# A nanobody against the strand and helix face of a monooxygenase

The target is a monooxygenase from the Terrabacteria group: MSNNVELEKGFNNKCGVTLSDSVEGRVIADIMREKPDVVVTLFPALIRIDGVGKLEFLMEEISEELGRDFDPYSFQVEMSTHYGRMIMLDDKILLFADPEEAMQYIL

The starting binder is a nanobody (VHH): QVQLVESGGGLVQAGGSLRLSCAASGFTDSIDVNAWFRRAPGKEREFVAAILVSSGRLFYTDSVKGRFTISRDHAKNTVSLQMNSLRPEDTAVYYCATMSRYGIGLYWGQGTRVTVSA

Computed backbone of the complex, before any changes:
């Protein structure tokens, strides 16, 4: 008897980042937990932010809350891992669950 | 990380054909998109063609439609660009590029030179 547990090809409508539990990471998490379809999960020393479809991290919002300039490089310093297709622009970082949406930024 | 190596460039007369190849190694299981870009002297890189790995959906810049064909060999993790009816304005360094689920932006090969002479 064959028991094939067929995993559906993952329903990959999610994307996310893992950030340091730093001042910067906590500010980013506080901003993002107020966005629709975003879930923030706290672990010892780490913060996980998960979204449905797309996550958009606006450098201006983060900079304003921190009271100083915060750029995409600073975001990278805080991020240990991510899942989803990340596009880094000058003023924001985008993370897409769908590769076709991310591809529109490279055409 | 993914490592990409292009091959197949060279000198060809206008109207001729070349086939470029790109071999991927390393963390290839997460590759979502394979693409070709090109950079002519004094210009910025421009998009040429792409294939989405999961659906097989194809994308081409307008100037190459009907002349260039992108294809992927899933078993070998290679992608090819068949270039027919080449024109002098196709002269460029051609770059293989990939997007992956765990990467940031595009990963690039070193490029292969294509020169199309009149």

Residues are numbered sequentially along each chain, without an antibody numbering scheme. All structures and binding effects described here are computed predictions, and none is an experimental measurement.

The site has two parts: a largely strand segment from target H82 to M88, and a helix from target P99 to I106, with L107 just beyond it. The nanobody's CDR3 runs along the strand, making backbone hydrogen bonds, and also reaches the helix. CDR1, CDR2 and two framework phenylalanines cover the helix and its end. Each design is compared with the parent sequence, meaning the best one up to that point.

## CDR3 along the strand and against the helix

The mutation Y102→N, in CDR3, is predicted to improve binding. The tyrosine rests against target Y83 and makes a hydrogen bond, involving backbone, with target H82. Asparagine keeps both contacts and adds a hydrogen bond to the backbone of target G84. Its neighbours gain backbone hydrogen bonds too, binder R101 with target R85 and binder G103 with target M86. The small amide probably lets the loop settle more closely along the strand. N102 is carried forward.

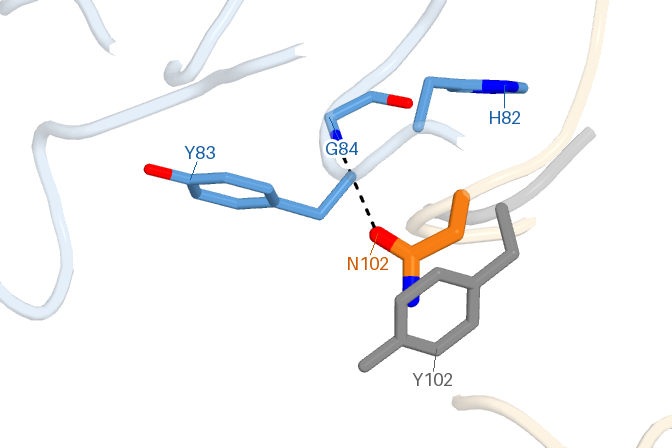
Y102→N beside target H82, Y83 and G84, with the old side chain in gray, the new one in orange and target residues in blue. Here and below, any dashes link polar atoms that lie close in one sampled model; the discussion ignores those that don't recur across predictions.

Further along CDR3, L106→D is far inferior by the score. The leucine lies against target I106, a simple contact between two aliphatic side chains. With aspartate, the complex has no reliable predicted arrangement, so there are no new contacts to read. A likely cause is that a short, charged group gives up the nonpolar contact and is costly to strip of water.

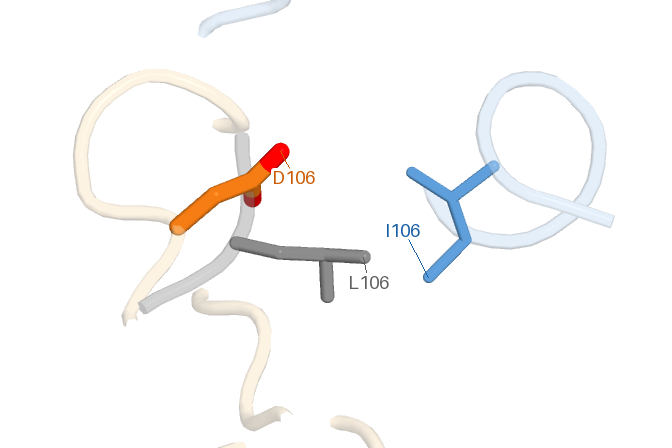
L106→D near target I106, with the variant superimposed on the parent's pose.

L106→Q is predicted to impair binding severely. Glutamine is neutral and longer than aspartate, yet once the leucine contact with target I106 is gone, the binder again cannot be placed with confidence. Charge alone therefore seems not to be the problem, and the position appears to need a nonpolar surface. The parent sequence keeps L106.

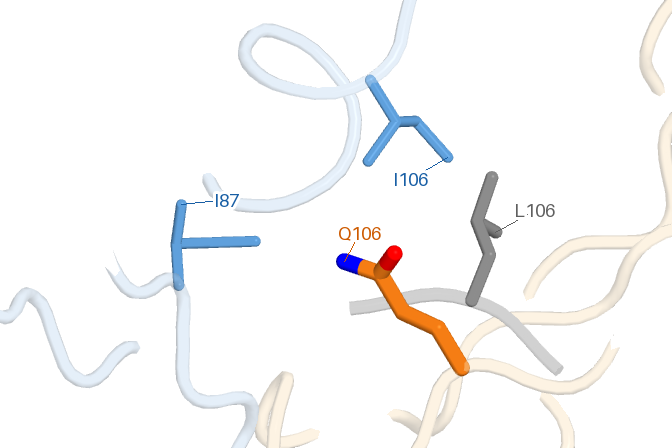
L106→Q overlaid on the parent's pose, with target I87 and I106.

## Around the helix at M103, I106 and E100

In CDR1, V33→F gives a design that is superior by the score. Valine touches target M103, and phenylalanine has the same partner while offering a broader face, of the kind that methionine often lies against. Nearby contacts shift as well: binder D32 now packs against target R85 and framework F37 against target L107, while binder M99 loses its contact with target A102. The gain may reflect better filling over the helix together with these adjustments. F33 joins N102 in the parent sequence.

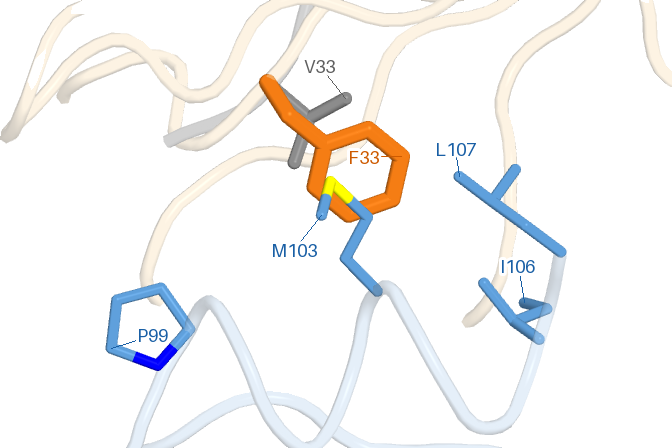
V33→F with target P99, M103, I106 and L107.

The design carrying L106→G is far inferior by the score. Glycine removes the side chain that met target I106, and no dependable pose emerges. Since this mutation adds no polar side chain, it suggests that losing the leucine's bulk is damaging in itself, although extra backbone flexibility could contribute.

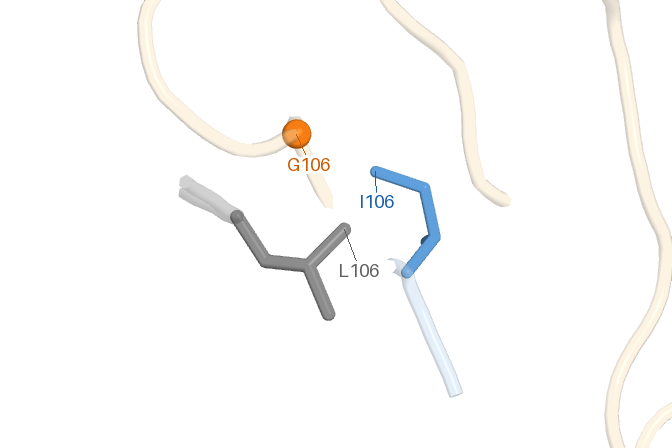
L106→G next to target I106.

R57→Y, in CDR2, is predicted to impair binding greatly. The arginine forms a salt bridge with target E100 near the start of the helix, whereas the tyrosine finds no consistent partner on the target. Tyrosine can donate a hydrogen bond, but it lacks the positive charge and flexible reach that suit a glutamate. The lost ion pair is the most plausible explanation, and R57 stays.

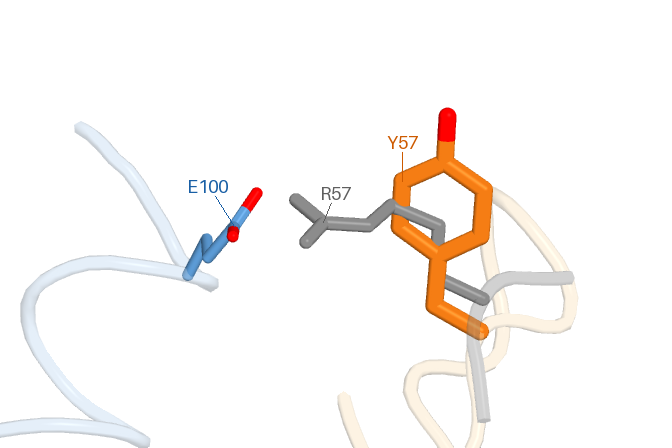
R57→Y and target E100.

## Between R85 and the helix

With R101→Q in CDR3, predicted binding is essentially unchanged. The arginine leans on target R85 and shares a backbone hydrogen bond with it, at the price of bringing two positive charges together. Glutamine removes that pairing, keeps the packing and the hydrogen bond, and adds a bond between the two backbones. This looks tidier but brings no clear advantage, perhaps because the contacts common to both residues matter more than the charge. The parent sequence retains R101.

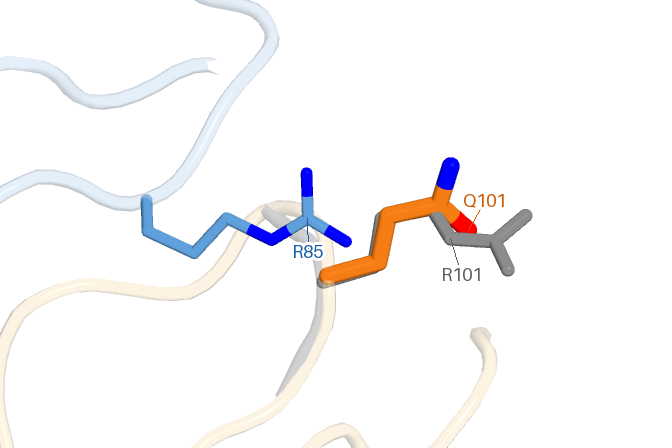
R101→Q alongside target R85.

Near the base of CDR3, M99→I is far inferior by the score. The methionine bridges the two parts of the site, touching target R85 on the strand and target I106 on the helix. The isoleucine design yields no trustworthy pose. Both residues are hydrophobic, so shape is the likely issue: isoleucine branches close to the backbone and cannot extend or bend as methionine does.

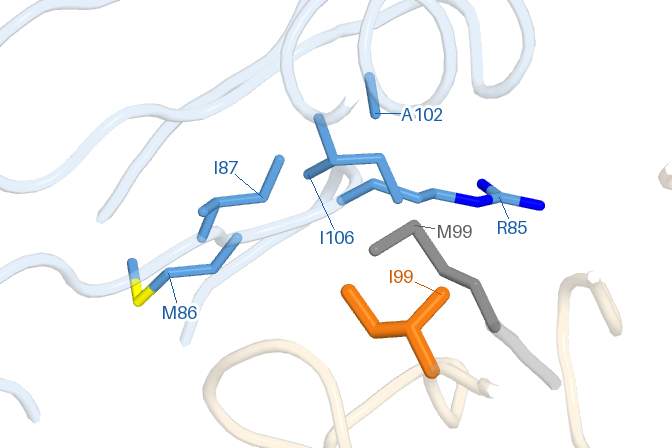
M99→I among target R85, M86, I87, A102 and I106.

Back in CDR1, F33→R is predicted to impair binding heavily. The phenylalanine sits on target M103, but with arginine the nanobody adopts a different pose, in which the new side chain contacts target F43 and L46. Those contacts belong to another arrangement and do not extend the original interface. A charged group is presumably a poor match for the nonpolar helix surface that both valine and phenylalanine accept. F33 is retained.

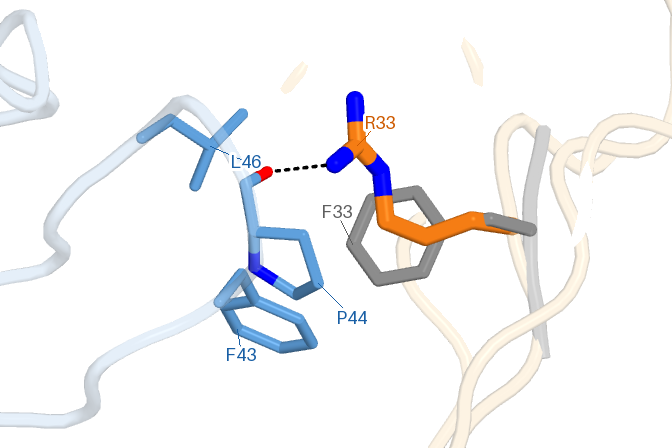
F33→R with target F43, P44 and L46, the parent binder being superimposed on the new pose.

M99→E makes the design much inferior by the score. One might expect a glutamate to pair with target R85, but the prediction settles on no credible complex. The methionine it replaces also touches target I106, so a carboxylate would probably have to sit partly against nonpolar surface. A nearby opposite charge need not repay that cost.

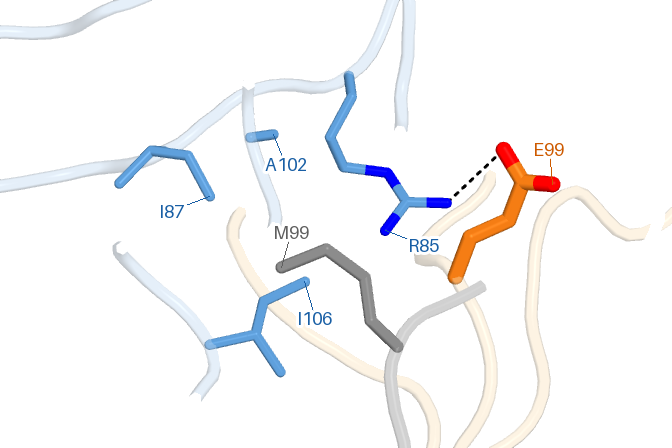
M99→E with target R85, I87, A102 and I106.

## The flanks of CDR3

S100→L is predicted to improve binding. The serine only grazes target R85, and the same is true of the leucine, so the contacts do not explain the gain. An effect on the shape or internal packing of CDR3 is possible but remains conjecture. L100 is carried forward with F33 and N102.

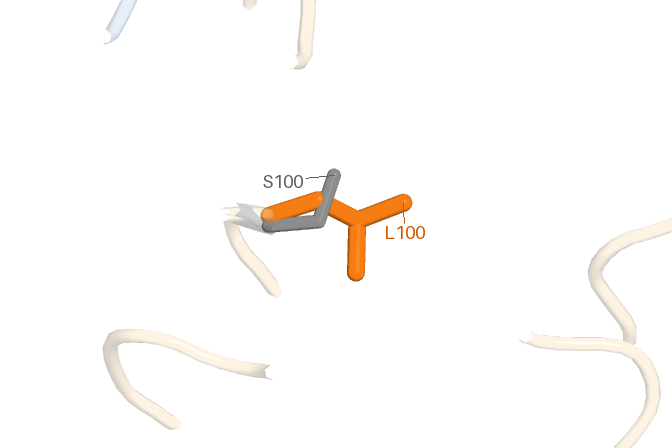
S100→L, with no target residue near enough to be drawn.

Next door, M99→Q is far inferior by the score. Glutamine still lies against target R85 but loses methionine's contact with target I106, and in CDR2, binder L52 comes away from target M103. Glutamine has roughly the reach of methionine with a polar tip. Taken with the isoleucine and glutamate designs, this suggests that the position needs length, flexibility and nonpolar character together. M99 remains in the parent sequence.

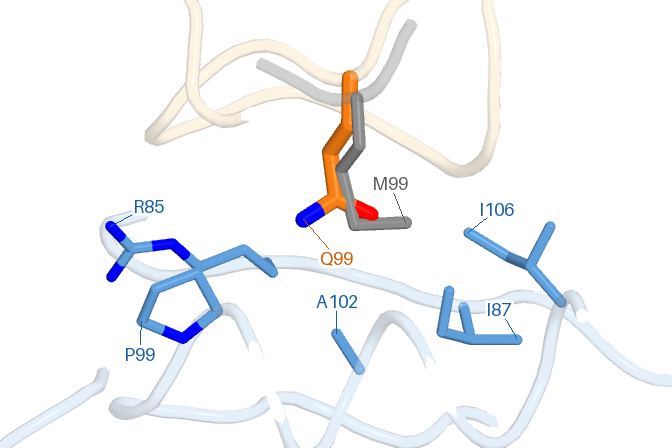
M99→Q surrounded by target R85, I87, P99, A102 and I106.

On the returning side of the loop, L106→E is predicted to impair binding sharply. Where leucine meets target I106 in the parent, glutamate leaves the placement of the binder uncertain. Its extra methylene relative to aspartate offers no rescue, consistent with a need for a hydrophobic side chain at this end of the helix.

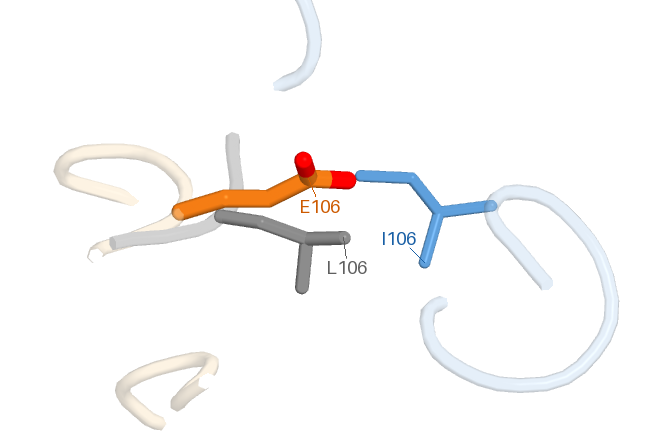
L106→E by target I106, with the variant laid over the parent's pose.

## The CDR3 turn and the CDR2 contact

The G103→N design is far inferior by the score. In the parent, this CDR3 glycine makes backbone hydrogen bonds with target H82 and M86. Asparagine keeps only the one with M86. Although binder N102 gains a bond between its backbone and that of target G84, binder R101 loses its hydrogen bond with target R85. Over the helix, binder F33 loses a contact it makes in the parent with target I106, and binder L52 parts from target M103. Adding a side chain here seems to shift the loop enough to disturb both halves of the interface.

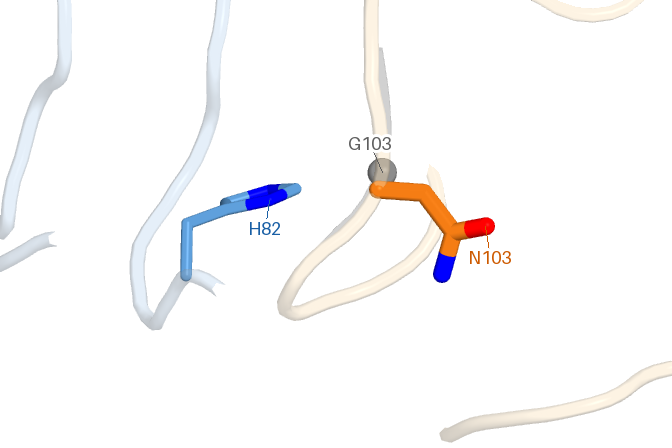
G103→N next to target H82.

In CDR2, L52→W is predicted to impair binding severely. The leucine of the parent sequence nestles against target P99, E100 and M103, while the tryptophan design cannot be positioned reliably. The indole is probably too large for a space that leucine already fills. The benefit of an aromatic ring at binder position 33 evidently does not generalize to every residue facing target M103.

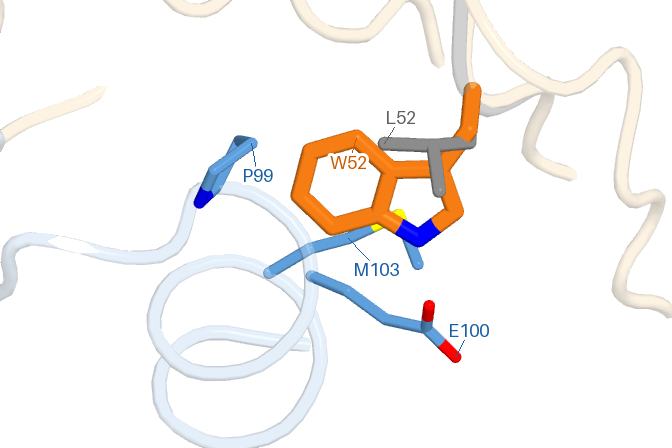
L52→W superimposed on the parent's pose, with target P99, E100 and M103.

G103→E is much inferior by the score. The glycine's backbone bonds with target H82 and M86 give way to a complex too uncertain to interpret. Because neutral asparagine is also unfavourable, a need for glycine's small size or backbone freedom is a better inference than a simple charge effect. G103 is kept.

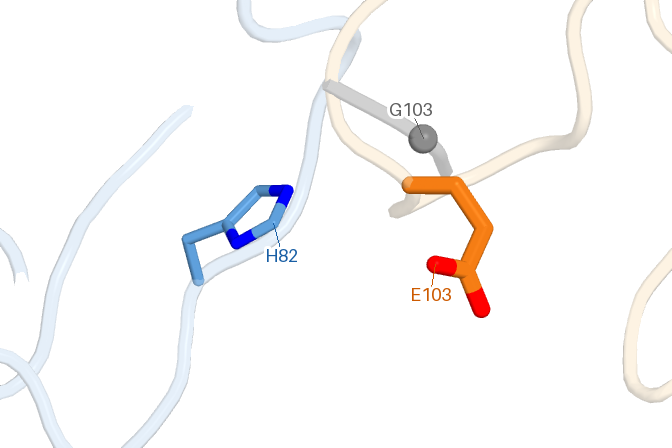
G103→E beside target H82.

## The interface as a whole

The best design of the series carries V33→F/S100→L/Y102→N and is far superior to the starting nanobody by the score, with a confidently predicted interface.

Its sequence is: QVQLVESGGGLVQAGGSLRLSCAASGFTDSIDFNAWFRRAPGKEREFVAAILVSSGRLFYTDSVKGRFTISRDHAKNTVSLQMNSLRPEDTAVYYCATMLRNGIGLYWGQGTRVTVSA

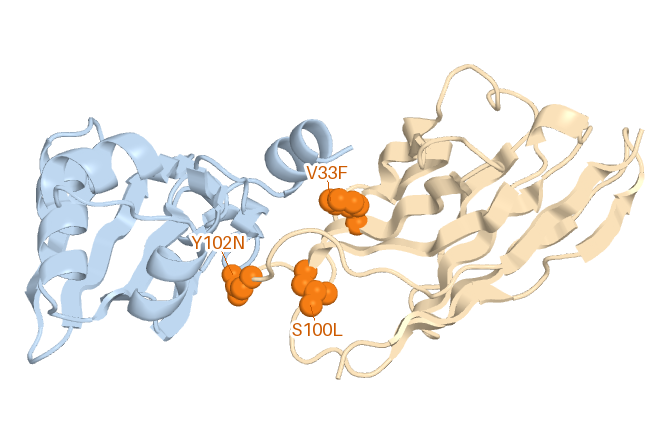
The whole complex, with the target in pale blue, the binder in pale orange and the side chains of V33→F/S100→L/Y102→N as orange spheres.

Along the strand, the predictions favor a CDR3 that lies close enough to make backbone hydrogen bonds. Binder N102 reaches target H82 and G84, binder G103 and G105 pair with the backbone of target M86, and binder I104 covers target H82, M86 and M88. Asparagine is preferred to tyrosine at binder position 102, and glycine to either replacement at 103. Position 101 accepts arginine or glutamine, and 100 does better with leucine than serine despite little target contact.

Over the helix, they favor hydrophobic side chains of well-matched shape: binder F33 on target M103 and I106, binder L106 on target I106, a moderately sized leucine at binder position 52, and the flexible binder M99 spanning target R85 and I106. Binder F37 and F47 on target L107, and F59 on target M103, complete this surface, although no mutation tests them. Salt bridges flank it, from binder R57 to target E100 and from the untested binder D32 to target R85.

The changes to avoid in the binder, on these predictions, are charge at 33, polar or charged residues at 99 and 106, early branching at 99, removal of the side chain at 106, a bulky ring at 52, an added side chain at 103, and loss of the positive charge at 57.